# Tracing a minibinder's interface with a DUF6471 protein

## The starting design

The starting design was a 75-residue, largely helical minibinder with no well-defined position on its target, a bacterial DUF6471 domain-containing protein.

Target sequence: MKTKARQFIKSELAKQDINYVKLSKLMIDKGYNENPDTIRTKIHRGSFSFAFLLEVCDSLNINIVCLEKL

Starting binder: GVSVSVRSLRRFVRRNPRAFDRLFRRRGLRAALRVVAELYARAIERARRRGRPGRPEDPMVDEVLAAIDAVEELQ

Computed backbone of the complex, before any changes:
Amino acid sequence: MKTKARQFIKSELAKQDINYVKLSKLMIDKGYNENPDTIRTKIHRGSFSFAFLLEVCDSLNINIVCLEKL
Amino acid sequence: GVSVSVRSLRRFVRRNPRAFDRLFRRRGLRAALRVVAELYARAIERARRRGRPGRPEDPMVDEVLAAIDAVEELQ
């Protein structure tokens, strides 16, 4: 469900002390075009694709073991 | 479970983006992860059998669709 995916992203950001501005910078550095306002909207509404979730995980250096804990 | 980098899974999903996004939207994160992780595990095993461990081959389209259908039928 998108609720668990949203909570997963929020939990990882809190664990790494990363706000949406920092996340945007990390994503841009990886070649993903995401500004902080777009990220906020996608995460809060749960309107993101599976590809977006994986791009966030890539930018946060999360591996599959963490994803299996969901 | 197999320890797999998110970058490898992202590459896998890019080969079949519509199918995985449809599954994700219809059944959520856990279902999408189950399918992609299982397909990746099969690709790893095929690579090991061919003497190329750590370099998984892309799944066949029919294999992806069959894996998605199997997860959706468990509903």

All structures here were computed, so every binding outcome is a prediction, not a measurement. Each trial mutated the reference, meaning the best binder up to that point, and was compared with it.

## Trial 1: R27->E + L33->Y

R27->E + L33->Y made the binder bind worse in the prediction. It reversed a charge in helix 2 and put a larger, polar aromatic in helix 3. Neither version settled on the target, so contacts could not explain the decline. The starting design remained the reference.

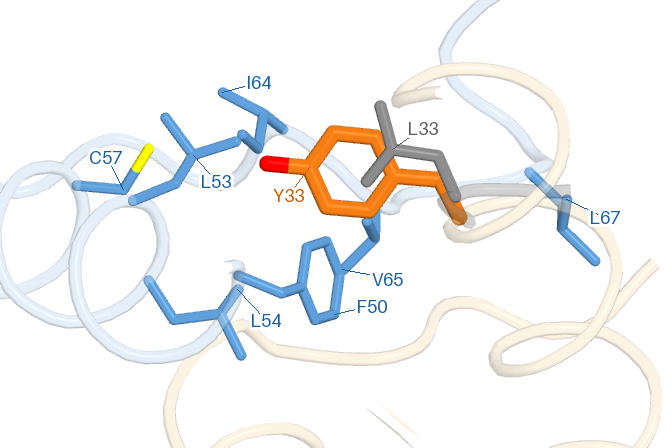
L33->Y near target F50, L53, V65 and L67, with the old side chain gray, the new one orange and target residues blue. Here and below, any dashes link polar atoms that lie close in one sampled model; some don't hold up in repeat predictions, and the text doesn't count them.

## Trial 2: G1->S + R25->E

The G1->S + R25->E variant's predicted affinity rose above the reference. The binder now had a defined pose, in which E25 of helix 2 lay against target K2 and formed a salt bridge with it. An arginine would tend to repel that lysine. S1, at the chain's tip, made no lasting contact, so the charge reversal was the likelier cause, although it was not tested alone. Both mutations were carried forward.

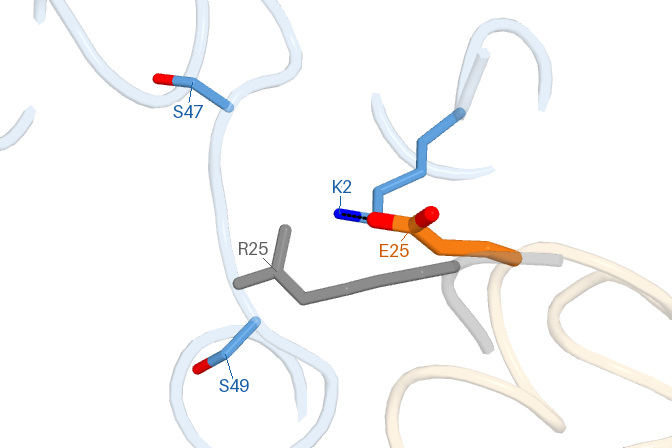
R25->E with target K2, S47 and S49.

## Trial 3: D21->P + A32->P

D21->P + A32->P severely impaired predicted binding. In the reference, D21 of helix 2 rested on target S49 and hydrogen-bonded to the backbone of target F50, while A32 of helix 3 touched the F50 side chain. The variant had no reliable pose. Proline lacks aspartate's carboxylate and disrupts helices, so either mutation could have been responsible. Neither was kept.

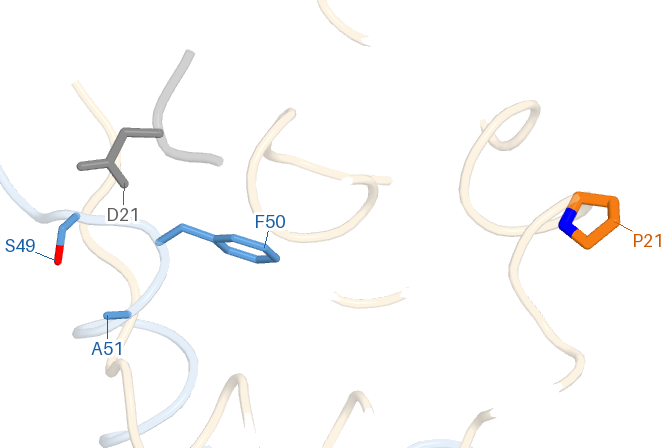
D21->P with target S49, F50 and A51, the variant laid onto the earlier design's pose.

## Trial 4: D21->L + V36->D

Think of D21->L + V36->D as a large downgrade to predicted binding. Leucine suits a helix, but its side chain cannot hydrogen-bond as D21 had. In helix 3, aspartate put a charge where V36 had made a nonpolar contact with target F50. Both were plausible reasons why the pose dissolved, and the reference stood.

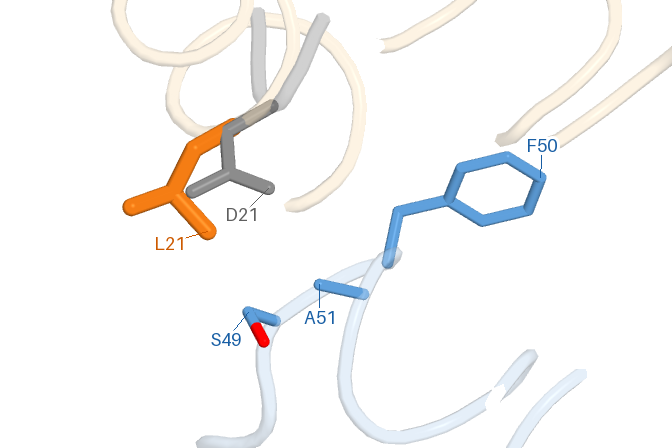
D21->L with target S49, F50 and A51.

## Trial 5: V6->M + E25->I

V6->M + E25->I yielded a binder expected to grip less firmly than the reference. In helix 1, V6 had touched target L54, D58 and N63; the longer methionine kept L54 and D58 but exchanged N63 for C57 and I64. I25 only grazed target M1 and K2, without the salt bridge, which probably mattered. Binder R30 also lost contact with target L70. The pair was discarded.

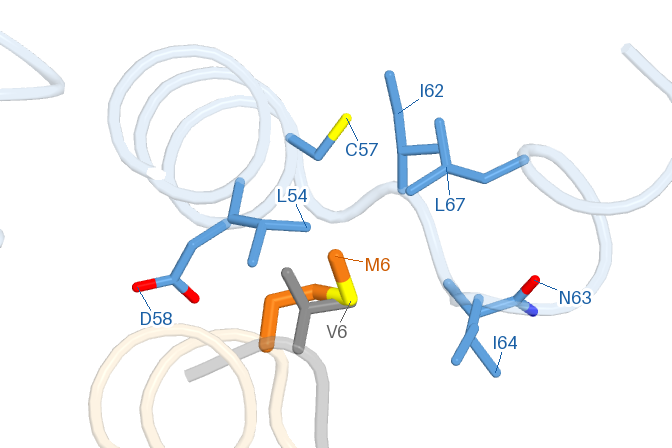
V6->M with target L54, C57, D58, N63 and I64.

## Trial 6: R10->K + R30->H

For R10->K + R30->H, the predicted outcome was a loss of affinity. In helix 1, K10 still lay against target Y32, L54 and E55, but the salt bridge to E55 passed from position 10 to binder R14. In helix 3, H30 touched target L70 without arginine's hydrogen bond to its backbone. Binder E25 also stopped packing against target K2. The cost could not be assigned to one mutation, and neither was kept.

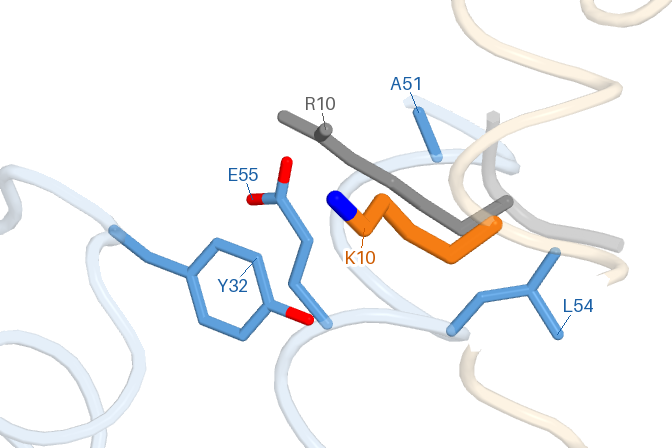
R10->K with target Y32, A51, L54 and E55.

## Trial 7: R14->A + D21->R

R14->A + D21->R weakened binding in the model. Alanine removed the long helix 1 side chain that had reached target A51. Arginine at 21 could not accept a hydrogen bond from the target's F50 backbone, as aspartate presumably had. No clear pose remained, and the reference was unchanged.

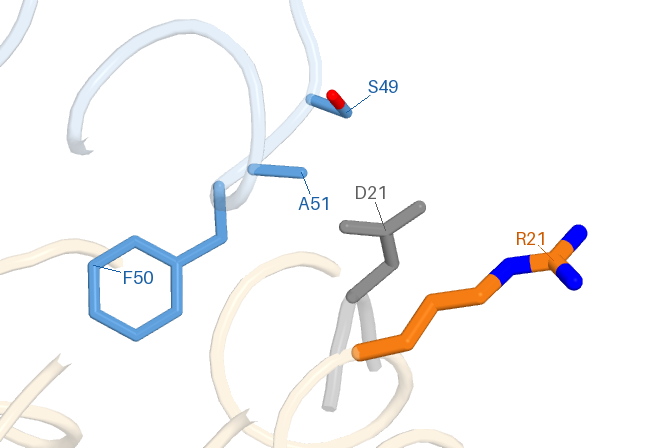
D21->R with target S49, F50 and A51.

## Trial 8: R10->L + V71->A

The R10->L + V71->A variant's predicted affinity stayed about level with the reference. L10 kept the packing against target Y32, L54 and E55 and added A51. It could not form a salt bridge with E55, but binder R14 did, perhaps compensating. Position 71, in helix 4, stayed off the interface. In this pose, then, position 10 seemed not to need a charge. The reference was retained.

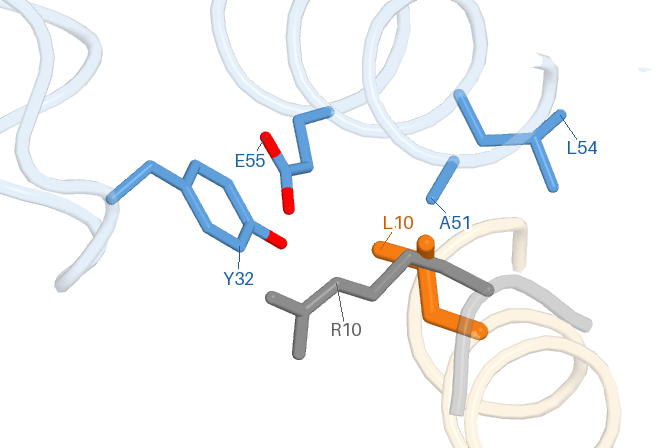
R10->L with target Y32, A51, L54 and E55.

## Trial 9: D21->Q + E25->M

D21->Q + E25->M impaired predicted binding. Both acids became neutral: the one that had hydrogen-bonded to target F50 and the one paired with target K2. The binder no longer docked convincingly, and the pair was dropped. Every replacement of D21 had now lost the pose, though always alongside another mutation.

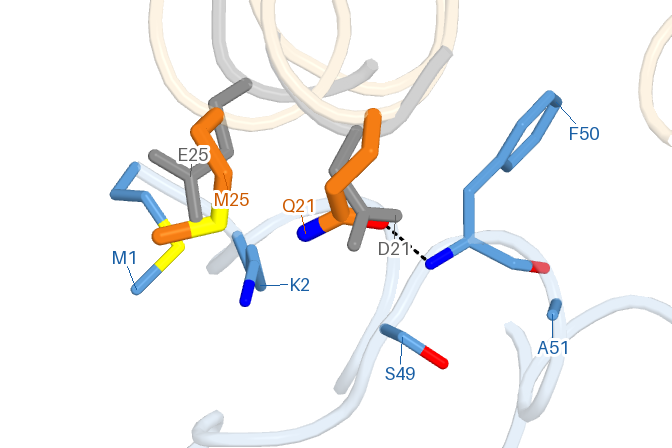
D21->Q + E25->M with target M1, K2, S49, F50 and A51.

## Trial 10: V2->N + L9->V

Think of V2->N + L9->V as an upgrade to predicted binding. In helix 1, L9 had touched target I64, whereas the smaller V9 sat against target F50 and L54. V2 had made no stable contact, but N2 formed a backbone-to-backbone hydrogen bond with target L67. Binder V4 and V6 bonded likewise to target V65 and N63, so the N-terminus now ran along the target's strand.

Binder R10 gained a hydrogen bond to target Y32 and now paired with D58. Binder V6 left target L54 and D58, and binder R7 was no longer close to the like-charged target K30. A shorter side chain at 9 may have made room for the strand pairing, but the mutations were not separated. This variant became the reference.

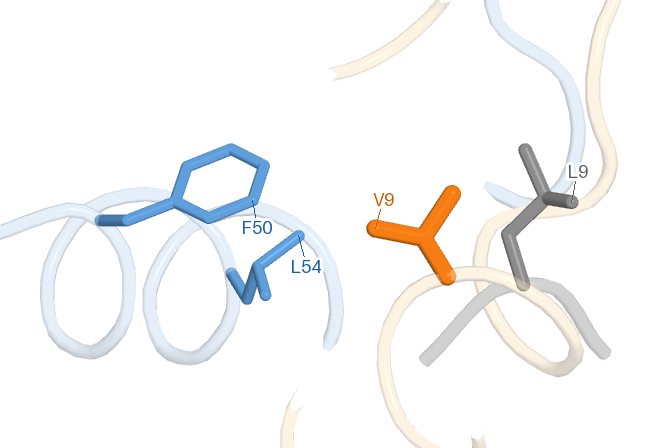
L9->V with target F50 and L54, the earlier binder laid onto the variant's pose.

## Trial 11: A32->L + L33->V

A32->L + L33->V yielded a binder expected to grip far less firmly. In helix 3, A32 had met target F50, and L33 had reached target V65 and L67. Leucine may have crowded F50, while valine was shorter and less suited to a helix. The variant found no dependable pose and was set aside.

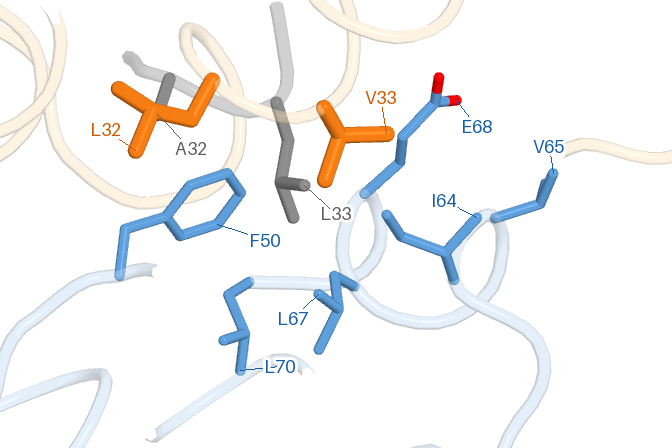
A32->L + L33->V with target F50, V65 and L67.

## Trial 12: S3->V + R10->L

For S3->V + R10->L, the predicted outcome was a large loss of affinity. S3, in the binder's strand, had brushed target I64 through L67; V3 only grazed N63. L10 touched target Y32, A51, L54 and E55, but lacked arginine's hydrogen bond to Y32 and salt bridge to D58. The binder shifted, and N2 and V4 lost their backbone bonds, although its R7 gained a bridge to target D58.

R10->L had been tolerated in trial 8. Either arginine mattered more in the strand-paired arrangement, or S3->V did the damage. Neither mutation was kept.

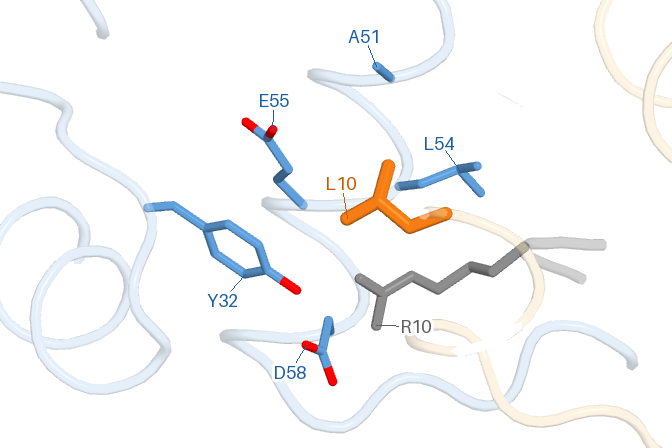
R10->L with target Y32, A51, L54, E55 and D58.

## Trial 13: G28->W + R34->L

G28->W + R34->L made predicted binding much worse. G28, in the loop between helices 2 and 3, had no persistent target contact, and R34 of helix 3 only skimmed target L67. Those contacts did not explain why the pose vanished. Possibly the turn needed glycine's flexibility. The reference stood.

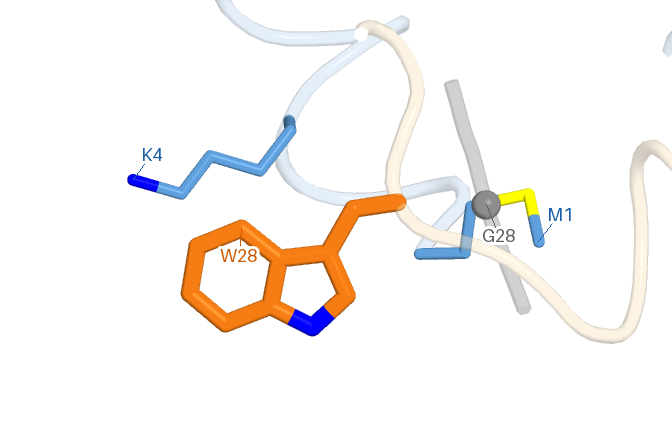
G28->W with target M1 and K4.

## Trial 14: V6->N + R10->K

The V6->N + R10->K variant's predicted affinity sank far below the reference, and no settled pose remained. Asparagine put a polar group where V6 had packed against target C57 and N63. Lysine kept the charge but lacked the branched guanidinium with which R10 could engage both target Y32 and D58. Either might have loosened helix 1, and both were discarded.

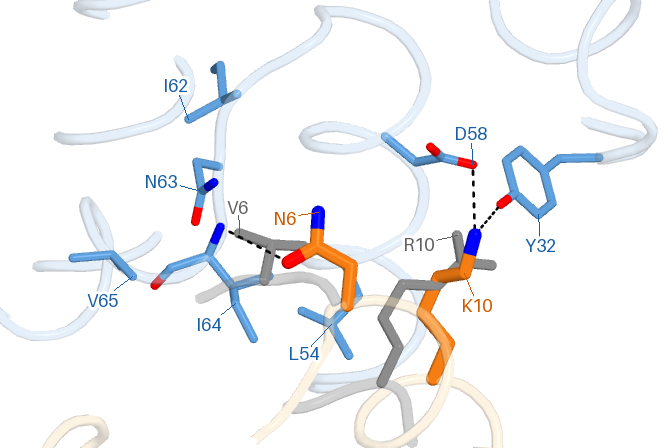
V6->N + R10->K with target Y32, L54, D58 and N63.

## Trial 15: N2->F + E25->V

N2->F + E25->V impaired predicted binding. F2 preserved the backbone hydrogen bond with target L67, showing that this bond did not require asparagine. V25 lost the salt bridge to target K2 and merely brushed M1. As in trials 5 and 9, a nonpolar residue at 25 accompanied a decline, pointing to the missing charge. The reference was unchanged.

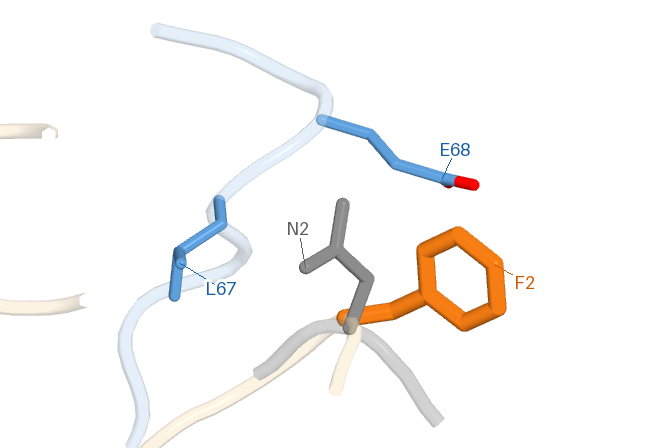
N2->F with target L67 and E68.

## Trial 16: V6->A + A32->I

Think of V6->A + A32->I as a major downgrade to predicted binding. A6 only grazed target I64, losing valine's packing against C57 and N63 and its backbone bond to N63. I32 still touched target F50, but the binder moved: N2 and V4 lost their strand pairing, and V9 left F50. New contacts, including a salt bridge from binder R14 to target E55, did not compensate. Too little bulk at 6 or too much at 32 could explain the shift. Neither was kept.

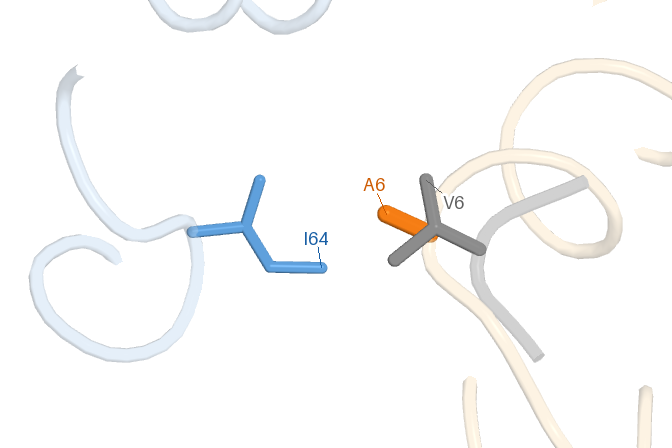
V6->A with target I64, the earlier binder laid onto the variant's pose.

## Trial 17: R30->F + R46->L

R30->F + R46->L yielded a binder expected to grip more firmly. Both positions lay in helix 3. R30 had only skimmed target L67, E68 and L70, whereas F30 packed against target K4 and L70, though binder L29 gave up its L70 contact. An aromatic ring can lie against leucine and lysine's aliphatic stem without repelling the lysine's charge. Position 46 stayed off the interface, making F30 the likelier, though unisolated, contributor. Both were carried forward.

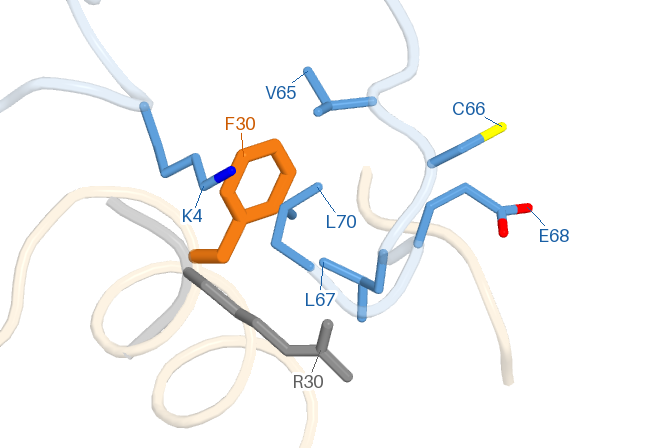
R30->F with target K4, L67, E68 and L70.

## The final design

The best design overall came from trial 17 and carried G1->S + V2->N + L9->V + R25->E + R30->F + R46->L. It had a confidently modelled interface and was predicted to bind far better than the start.

Final binder: SNSVSVRSVRRFVRRNPRAFDRLFERRGLFAALRVVAELYARAIELARRRGRPGRPEDPMVDEVLAAIDAVEELQ

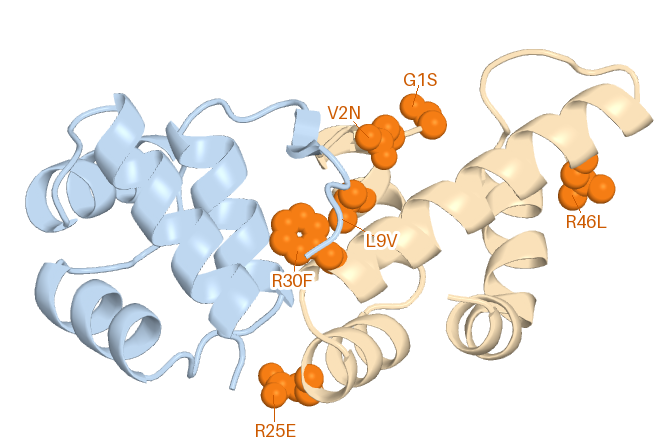
The final complex, with the target pale blue, the binder pale orange and side chains that differ from the start as orange spheres.

## What this target wants from a binder

The predictions favored a hydrophobic face centered on target F50, supplied by binder V9, V13, F20, F24 and A32. Around it, V9 and V13 also covered target L54, L29 met target A5, F8 and L53, L33 met target V65 and L67, and an aromatic at 30 met target K4 and L70.

They also favored backbone pairing of binder positions 2, 4 and 6 with target L67, V65 and N63, with a compact, nonpolar valine at 6. At the edges, they favored an acid at 25 for target K2 and, once the strand had paired, arginine at 10 for target Y32 and D58.

Since mutations came in pairs, the cautions are inferences. The predictions disfavored nonpolar residues at 25, proline or bulk at 32, a charge at 36 and tryptophan in the turn at 28. They also argued against replacing D21, although it was not among the final design's main contacts.